Reading a nanobody interface with THEM4

The starting design is a 113-residue nanobody that sits against its target, the acyl-coenzyme A thioesterase THEM4 from Mycobacteroides, mainly through CDR2 and the nearby framework. All structures and binding outcomes here are computational predictions, not measurements.

Target: MTGQFEVLPELEGGPGVIHGGVMAAIFDELQGVLGIVTQLVAVTAHLEVDYRKPIPVGATVDLACAVEGRVGRKLYTTASARIGDQLVASSQGIFVIIDPDAHYGEGAARTLGISP

Starting binder: DVQLVESGGGLVQPGGSLRLSCAASESISSDERNAWYRQGPGEQRELVAVIFFRSVTLYADSVKGRFTISRDNAKNMVYLLMSNLRPEDTAVYYCNRGEGDPWGQGTQVTVSS

Predicted structure:
């Protein structure tokens, strides 16, 4: 999947740059969505974020994410953030595939928007 | 739970455009996830586009550069602007938040040469 966002002023952390925690939340959501694309319900078990370059307020950030592999119940994911051709941040995730009814309770698969 | 009602589908020629609408029964927060899904004949429902965290957008690779998700929180509306439509875009389109909402009836999009 690919996408983008503009760094709005309310996303500021340090002066003139995105909050590192906001960038991490974006990466978590990006990689979490990959479970939905594959019809799997998965929860975050591990998230790594590499902050490579400052991400200025007002920049347009290009996003990409992919499933790199699956080992048993673990989905291994990657994501990247670029400004133009410059890699400014990257992330790796491990998501654990779950039965949403066992993990969250009865009916959760329907609630999470996963096909019956 | 928020009810989401899809509309704006129809019959369109290849290369044409449509704008789908998703009306919410309650206020839509700019921080919530809103998504469009589609289901073709005999296929599983697939994620098409997502908007979250104010204006972060994601697209399936099959629709990248052709579809645009947006929302208008003042009107409680989520939109999917579809352009350069192809026969393979033929499906029932659904909007859902993944927050425990029931699925709507969807809106049919048919792209026919």
């Amino acid at each position: 999947m690919t996408g983008q966002f503009e760094v709005l002023p309310e996303l500021e952390g340090g002066p003139g740059v995105i909050h590192g925690g906001v960038m991490a939340a974006i990466f978590d959501e990006l990689q979490g969505v990959l479970g939905i694309v594959t019809q799997l319900v998965a929860v975050t078990a591990h998230l790594e974020v590499d902050y490579r370059k400052p991400i200025p307020v007002g920049a347009t950030v290009d996003l990409a994410c992919a499933v790199e592999g699956r080992v048993g119940r673990k989905l291994y994911t990657t994501a990247s953030a670029r400004i133009g051709d410059q890699l400014v941040a990257s992330s790796q995730g491990i998501f654990v595939i779950i039965d949403p009814d066992a993990h969250y309770g009865e009916g959760a698969a329907r609630t999470l928007g996963i096909s019956p | 739970d928020v009810q989401l009602v899809e509309s704006g589908g129809g019959l369109v020629q290849p290369g044409g455009s449509l704008r789908l609408s998703c009306a919410a029964s309650e206020s839509i927060s700019s921080d919530e996830r809103n998504a469009w899904y589609r289901q073709g004949p005999g296929e599983q429902r697939e994620l098409v586009a997502v908007i979250f965290f104010r204006s972060v957008t994601l697209y399936a690779d099959s629709v990248k550069g052709r579809f645009t998700i947006s929302r208008d929180n003042a009107k409680n509306m989520v939109y999917l602007l579809m352009s350069n439509l192809r026969p393979e875009d033929t499906a029932v389109y659904y909007c859902n938040r993944g927050e425990g909402d029931p699925w709507g009836q969807g809106t049919q999009v048919t792209v026919s040469s």

Numbering is sequential along each chain and follows no antibody scheme. In CDR2, binder T57 and Y59 form backbone hydrogen bonds with Q4 and T2 on the target's N-terminal strand. Binder F52, F53, V56 and L58 lie against that strand and a helical stretch from target V22 to V33. Salt bridges join R33 in CDR1 to target E29, and R54 in CDR2 to target E10, while the framework meets target V37 and Q39. This design is the first running best.

Following V56L, how does the binder compare with the running best? It is predicted to bind far worse. Binder V56 nestles against F5 on the target's strand and I26 on its helix, whereas the leucine variant has no reliable pose. Both side chains are hydrophobic, so the likely problem is shape: leucine reaches farther and lacks the beta branching that suits an extended backbone. Valine stays.

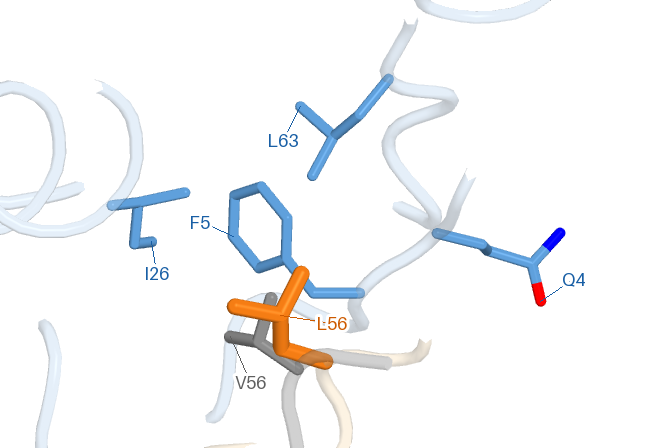
V56L near target F5 and I26, with the old side chain gray, the new one orange and target residues blue. The close-ups each come from a single predicted structure, whose polar contacts are dashed; the text follows the consensus of the predictions, so the two can differ.

Does G100A make this binder stickier? No, it is predicted to be about equally sticky. Binder G100, in CDR3, has no consistent target contact, and alanine only grazes target T111. The added methyl group seems to find little to bury, and glycine is kept.

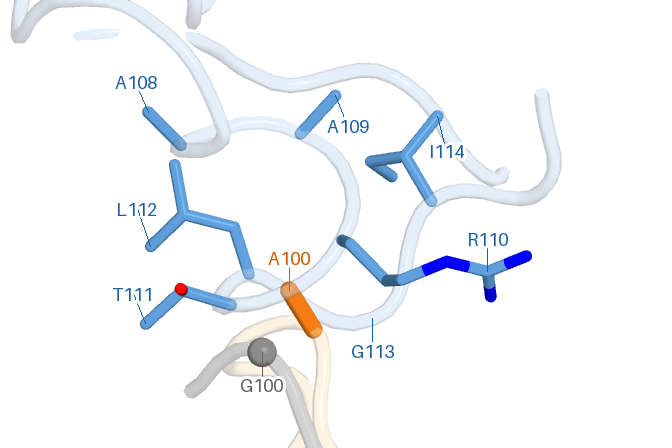
G100A near target R110, T111 and L112, with the old binder laid onto the new pose.

Consider R33N+G100S. Does it raise, lower or preserve binding? It lowers predicted binding. Binder R33 forms a salt bridge with target E29, which the shorter, neutral asparagine replaces with a hydrogen bond. Neither glycine nor serine at binder position 100 holds a steady contact. Losing the charge pair is the likelier cause, though the substitutions are not separated. Both are dropped.

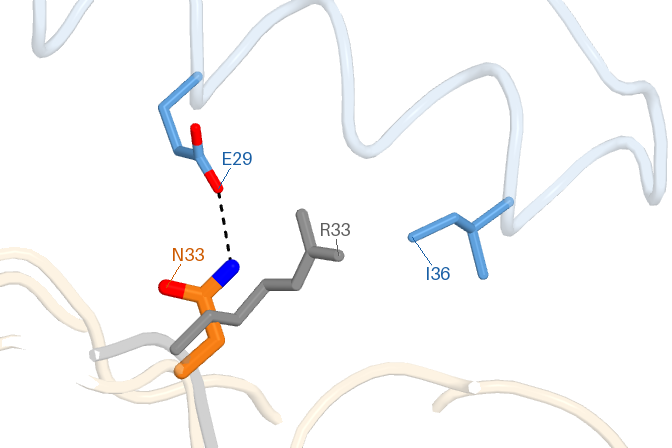
R33N with target E29 and I36.

What is the verdict on F52L+G98L? It is predicted to be beneficial. In CDR2, binder L52 keeps the phenylalanine's contact with target E29 and adds V33. In CDR3, L98 reaches target I36, where glycine made no lasting contact. Binder F53 also gains E29 as a partner, and R54 gives up its salt bridge with target E10 while settling against L11.

Covering more of the helix's nonpolar surface plausibly outweighs the lost salt bridge, although neither leucine can take the credit alone. This variant becomes the running best.

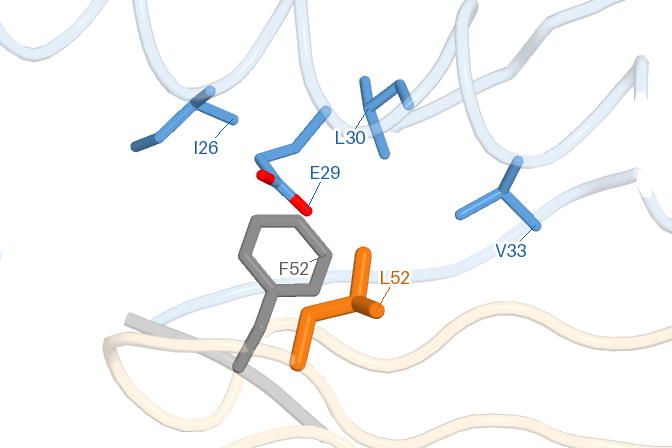
F52L with target I26, E29, L30 and V33.

Is S55A+L58P a stronger binder than the running best, or a weaker one? The prediction is a much weaker one. Binder position 55 just brushes target Q4 as either serine or alanine. Binder L58, however, lies among target M1, L30, V33 and C65, and proline retains only L30. Binder T57 loses a hydrogen bond to the backbone of target Q4, and D1 loses a salt bridge with target R110, although W103 gains contact with target G113.

Proline is the likelier culprit, since it fills less space and its ring could distort the paired strand. The pair is discarded.

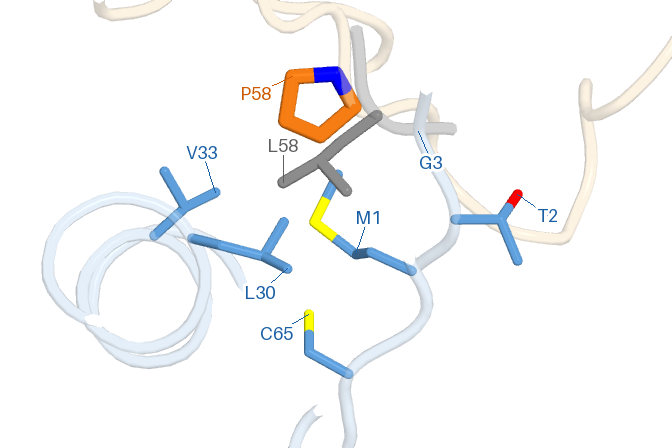
L58P among target M1, L30, V33 and C65.

Does L58R leave the binder better or worse off? Far worse, by prediction. The leucine's contacts with target M1, L30, V33 and C65 give way to a complex with no dependable pose. A long, charged side chain presumably fits poorly in this nonpolar pocket, which offers little to compensate for taking it out of water. L58 remains.

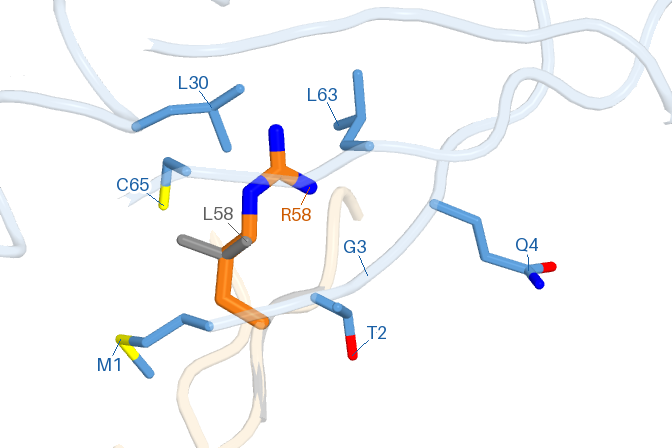
L58R near target M1, L30 and C65, with the variant laid onto the earlier design's pose.

Following E99F, how does the binder compare? It is predicted to bind better. Binder E99, in CDR3, only skims the target's R110 to G113 stretch, while phenylalanine rests against target I36 and L112. These aliphatic side chains offer a surface that a ring can cover and a carboxylate suits poorly, which probably explains the gain. E99F joins the running best.

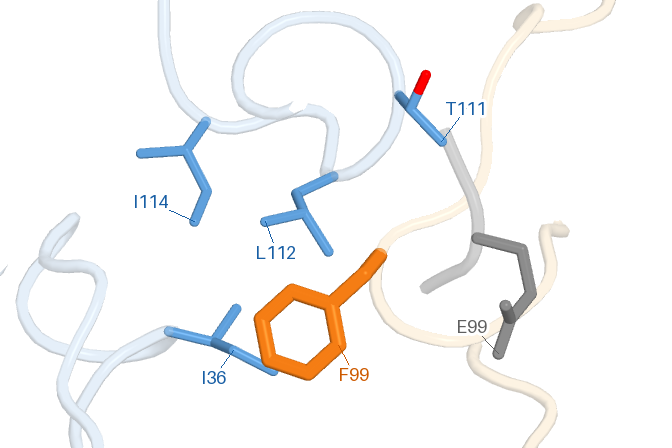
E99F with target I36, T111 and L112.

Does T57L make the binder stickier? No, its predicted binding is about the same. Binder T57 has a backbone-to-backbone hydrogen bond with target Q4 and also bonds to that residue's backbone through its side chain. Leucine keeps the former and loses the latter, suggesting that the main-chain pairing matters more than the hydroxyl. Threonine is retained.

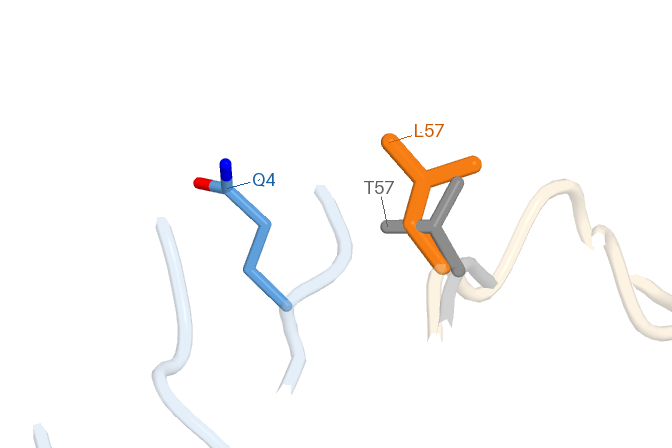
T57L beside target Q4.

Consider L52I+F53Y. Does it raise, lower or preserve binding? The model says it lowers it. Binder I52 still meets target E29 but loses V33. Tyrosine at binder position 53 keeps target A25 and I26 but loses E29, and neighbouring R54 comes away from target L11. An earlier branch point and an added hydroxyl may together spoil the loop's fit against the helix, but the blame cannot be divided. Neither is kept.

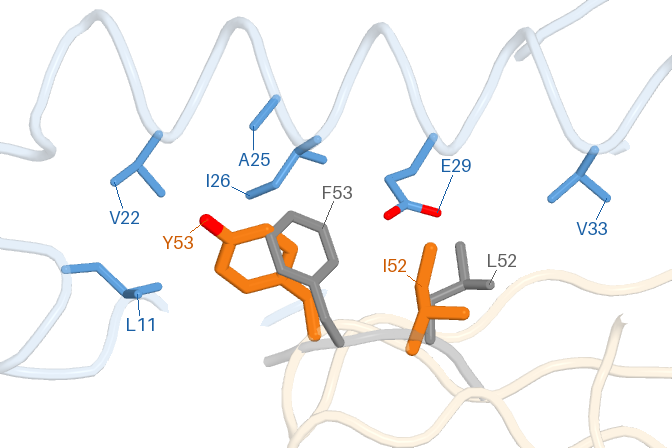
L52I+F53Y near target A25, I26, E29 and V33.

What is the verdict on T57F? It is predicted to be neutral. Binder F57 preserves the backbone pairing with target Q4 and gives up the threonine's additional hydrogen bond, while framework Q44 picks up contact with target Q39. That even a large ring changes so little suggests this side chain points away from the crowded part of the interface. The running best is unchanged.

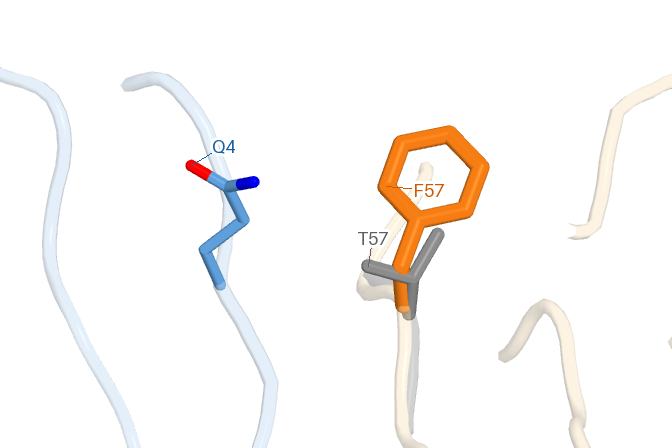
T57F beside target Q4.

Which better describes F53I+R54Y, a stronger binder or a weaker one? A stronger one, as modelled. Binder I53 holds target A25 and E29 but no longer reaches I26. Meanwhile Y54 spreads over target L11, V22 and I26, where arginine met only L11. The smaller residue may make room for a ring that suits this hydrophobic patch better than a charged side chain does. The two substitutions enter the running best together.

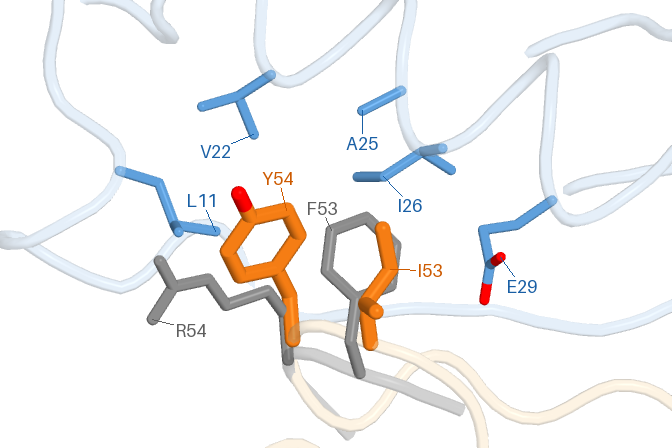
F53I+R54Y with target L11, V22, A25, I26 and E29.

Does Y54M leave binding better or worse? Worse, according to the prediction. Methionine touches the same target residues as tyrosine, L11, V22 and I26, so its own contacts do not explain the drop. Elsewhere, packing is lost between binder R33 and target E29, binder I53 and target A25, and binder L58 and target M1. The rigid ring may help seat the whole loop in a way that flexible methionine cannot. Tyrosine stays.

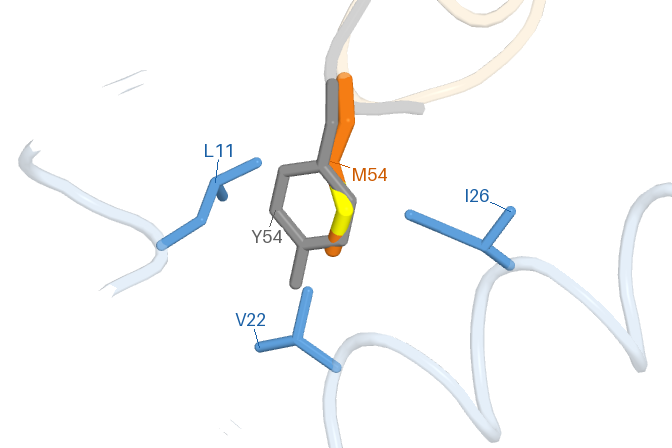
Y54M against target L11, V22 and I26.

Following T57V+D101T, how does the binder compare? It is predicted to bind comparably. Binder V57 keeps the backbone pairing with target Q4 and trades the hydroxyl's hydrogen bond for side-chain packing there. In CDR3, D101 has only glancing contact with target R110 and T111, and threonine has no steady partner. Neither side chain appears to carry much of the interface, and the variant is not adopted.

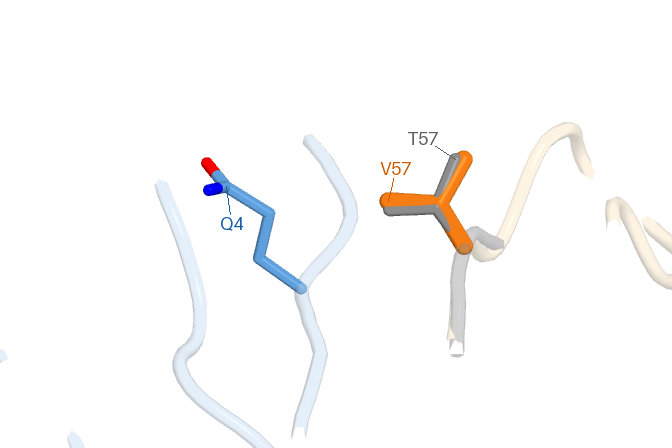
T57V beside target Q4.

Does V56P+T57D make the binder stickier? No, it is predicted to be far less sticky. Binder P56 keeps target F5 but exchanges I26 for Q4 and L63. D57 loses the hydrogen bonds to target Q4 and only hovers near the strand. The loop's contacts shift as well: binder I53 leaves target A25 and E29, Y54 moves from target L11 to E29, and S55 bonds to the backbone of target I26.

The backbone pairing that survived the other substitutions at position 57 is gone. Proline's constrained geometry may be responsible, though aspartate could contribute. Both are rejected.

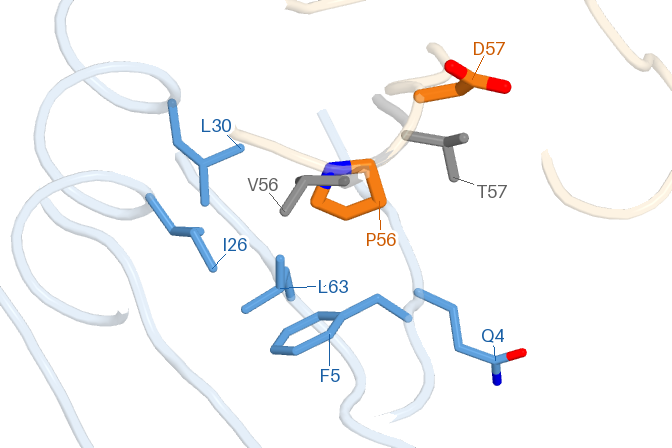
V56P+T57D near target Q4, F5, I26 and L63.

Consider L58F+G100S. Does it raise, lower or preserve binding? It lowers predicted binding sharply. Binder F58 keeps target M1, T2, L30 and C65 and adds G3 and L63, but loses V33. In the running best, binder G100 now has a backbone hydrogen bond with target T111, and serine leaves only faint contact with R110 and T111. The ring may be too bulky for the pocket, the serine may displace CDR3, or both. Neither substitution is carried forward.

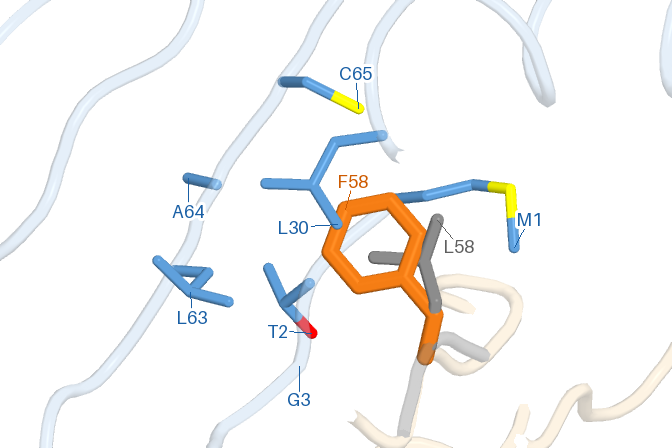
L58F among target M1, T2, G3, L30, L63 and C65.

What is the verdict on S55N+F99L? The prediction is neutral. Binder N55 lightly touches target Q4 and F5, much as serine did Q4. Binder L99 covers target I36 and L112 just as phenylalanine does, suggesting that this site needs hydrophobic bulk more than aromaticity. The running best stands.

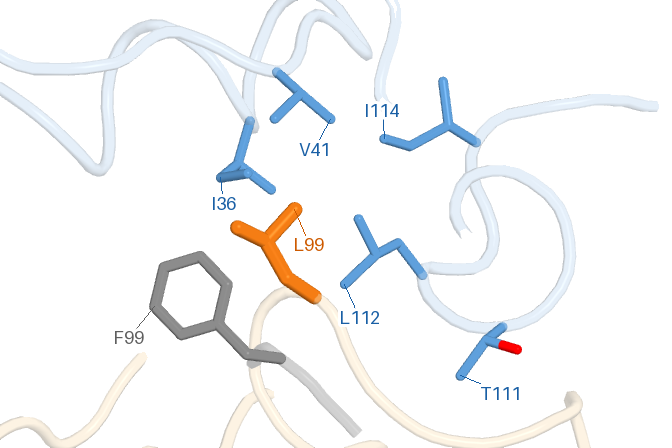
F99L with target I36, T111 and L112.

The best design overall carries F52L+F53I+R54Y+G98L+E99F. It has a confidently modelled interface and is predicted to bind far better than the starting design.

Final binder: DVQLVESGGGLVQPGGSLRLSCAASESISSDERNAWYRQGPGEQRELVAVILIYSVTLYADSVKGRFTISRDNAKNMVYLLMSNLRPEDTAVYYCNRLFGDPWGQGTQVTVSS

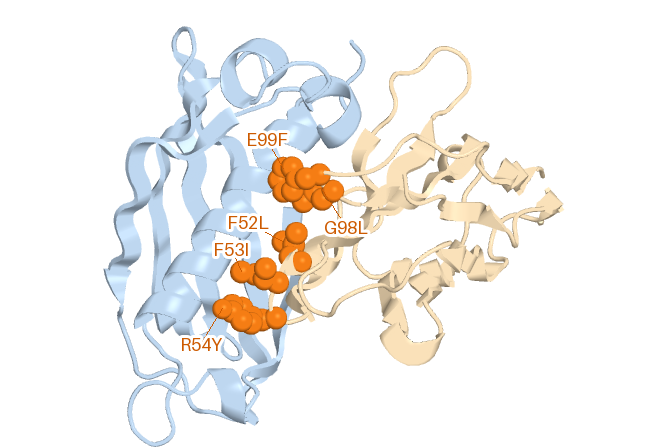
The whole final complex, with the target pale blue, the binder pale orange and side chains that differ from the start as orange spheres.

For this target, the predictions favor backbone pairing with its N-terminal strand and closely fitted hydrophobic side chains along its helix. Binder positions 57 and 59 provide the pairing with target Q4 and T2, and the side chain at 57 can vary as long as that pairing holds. Its neighbours appear much stricter: valine at 56 against target F5 and I26, and leucine at 58 among target M1, L30, V33 and C65.

Along the helix, the favored binder has leucine at 52, isoleucine at 53 and tyrosine at 54, whose ring covers target L11, V22 and I26. Arginine at binder position 33 supplies a positive partner for target E29. In CDR3, the predictions favor leucine at 98 against target I36, phenylalanine or leucine at 99 against target I36 and L112, and keeping glycine at 100, whose backbone bonds to target T111.

They argue against a longer side chain at binder position 56, a charge at 58 and swapping the ring at 54 for methionine. With less certainty, because these changes came in pairs, they also disfavor proline at 56 or 58, a bulky ring at 58, L52I+F53Y and giving up the salt bridge to target E29.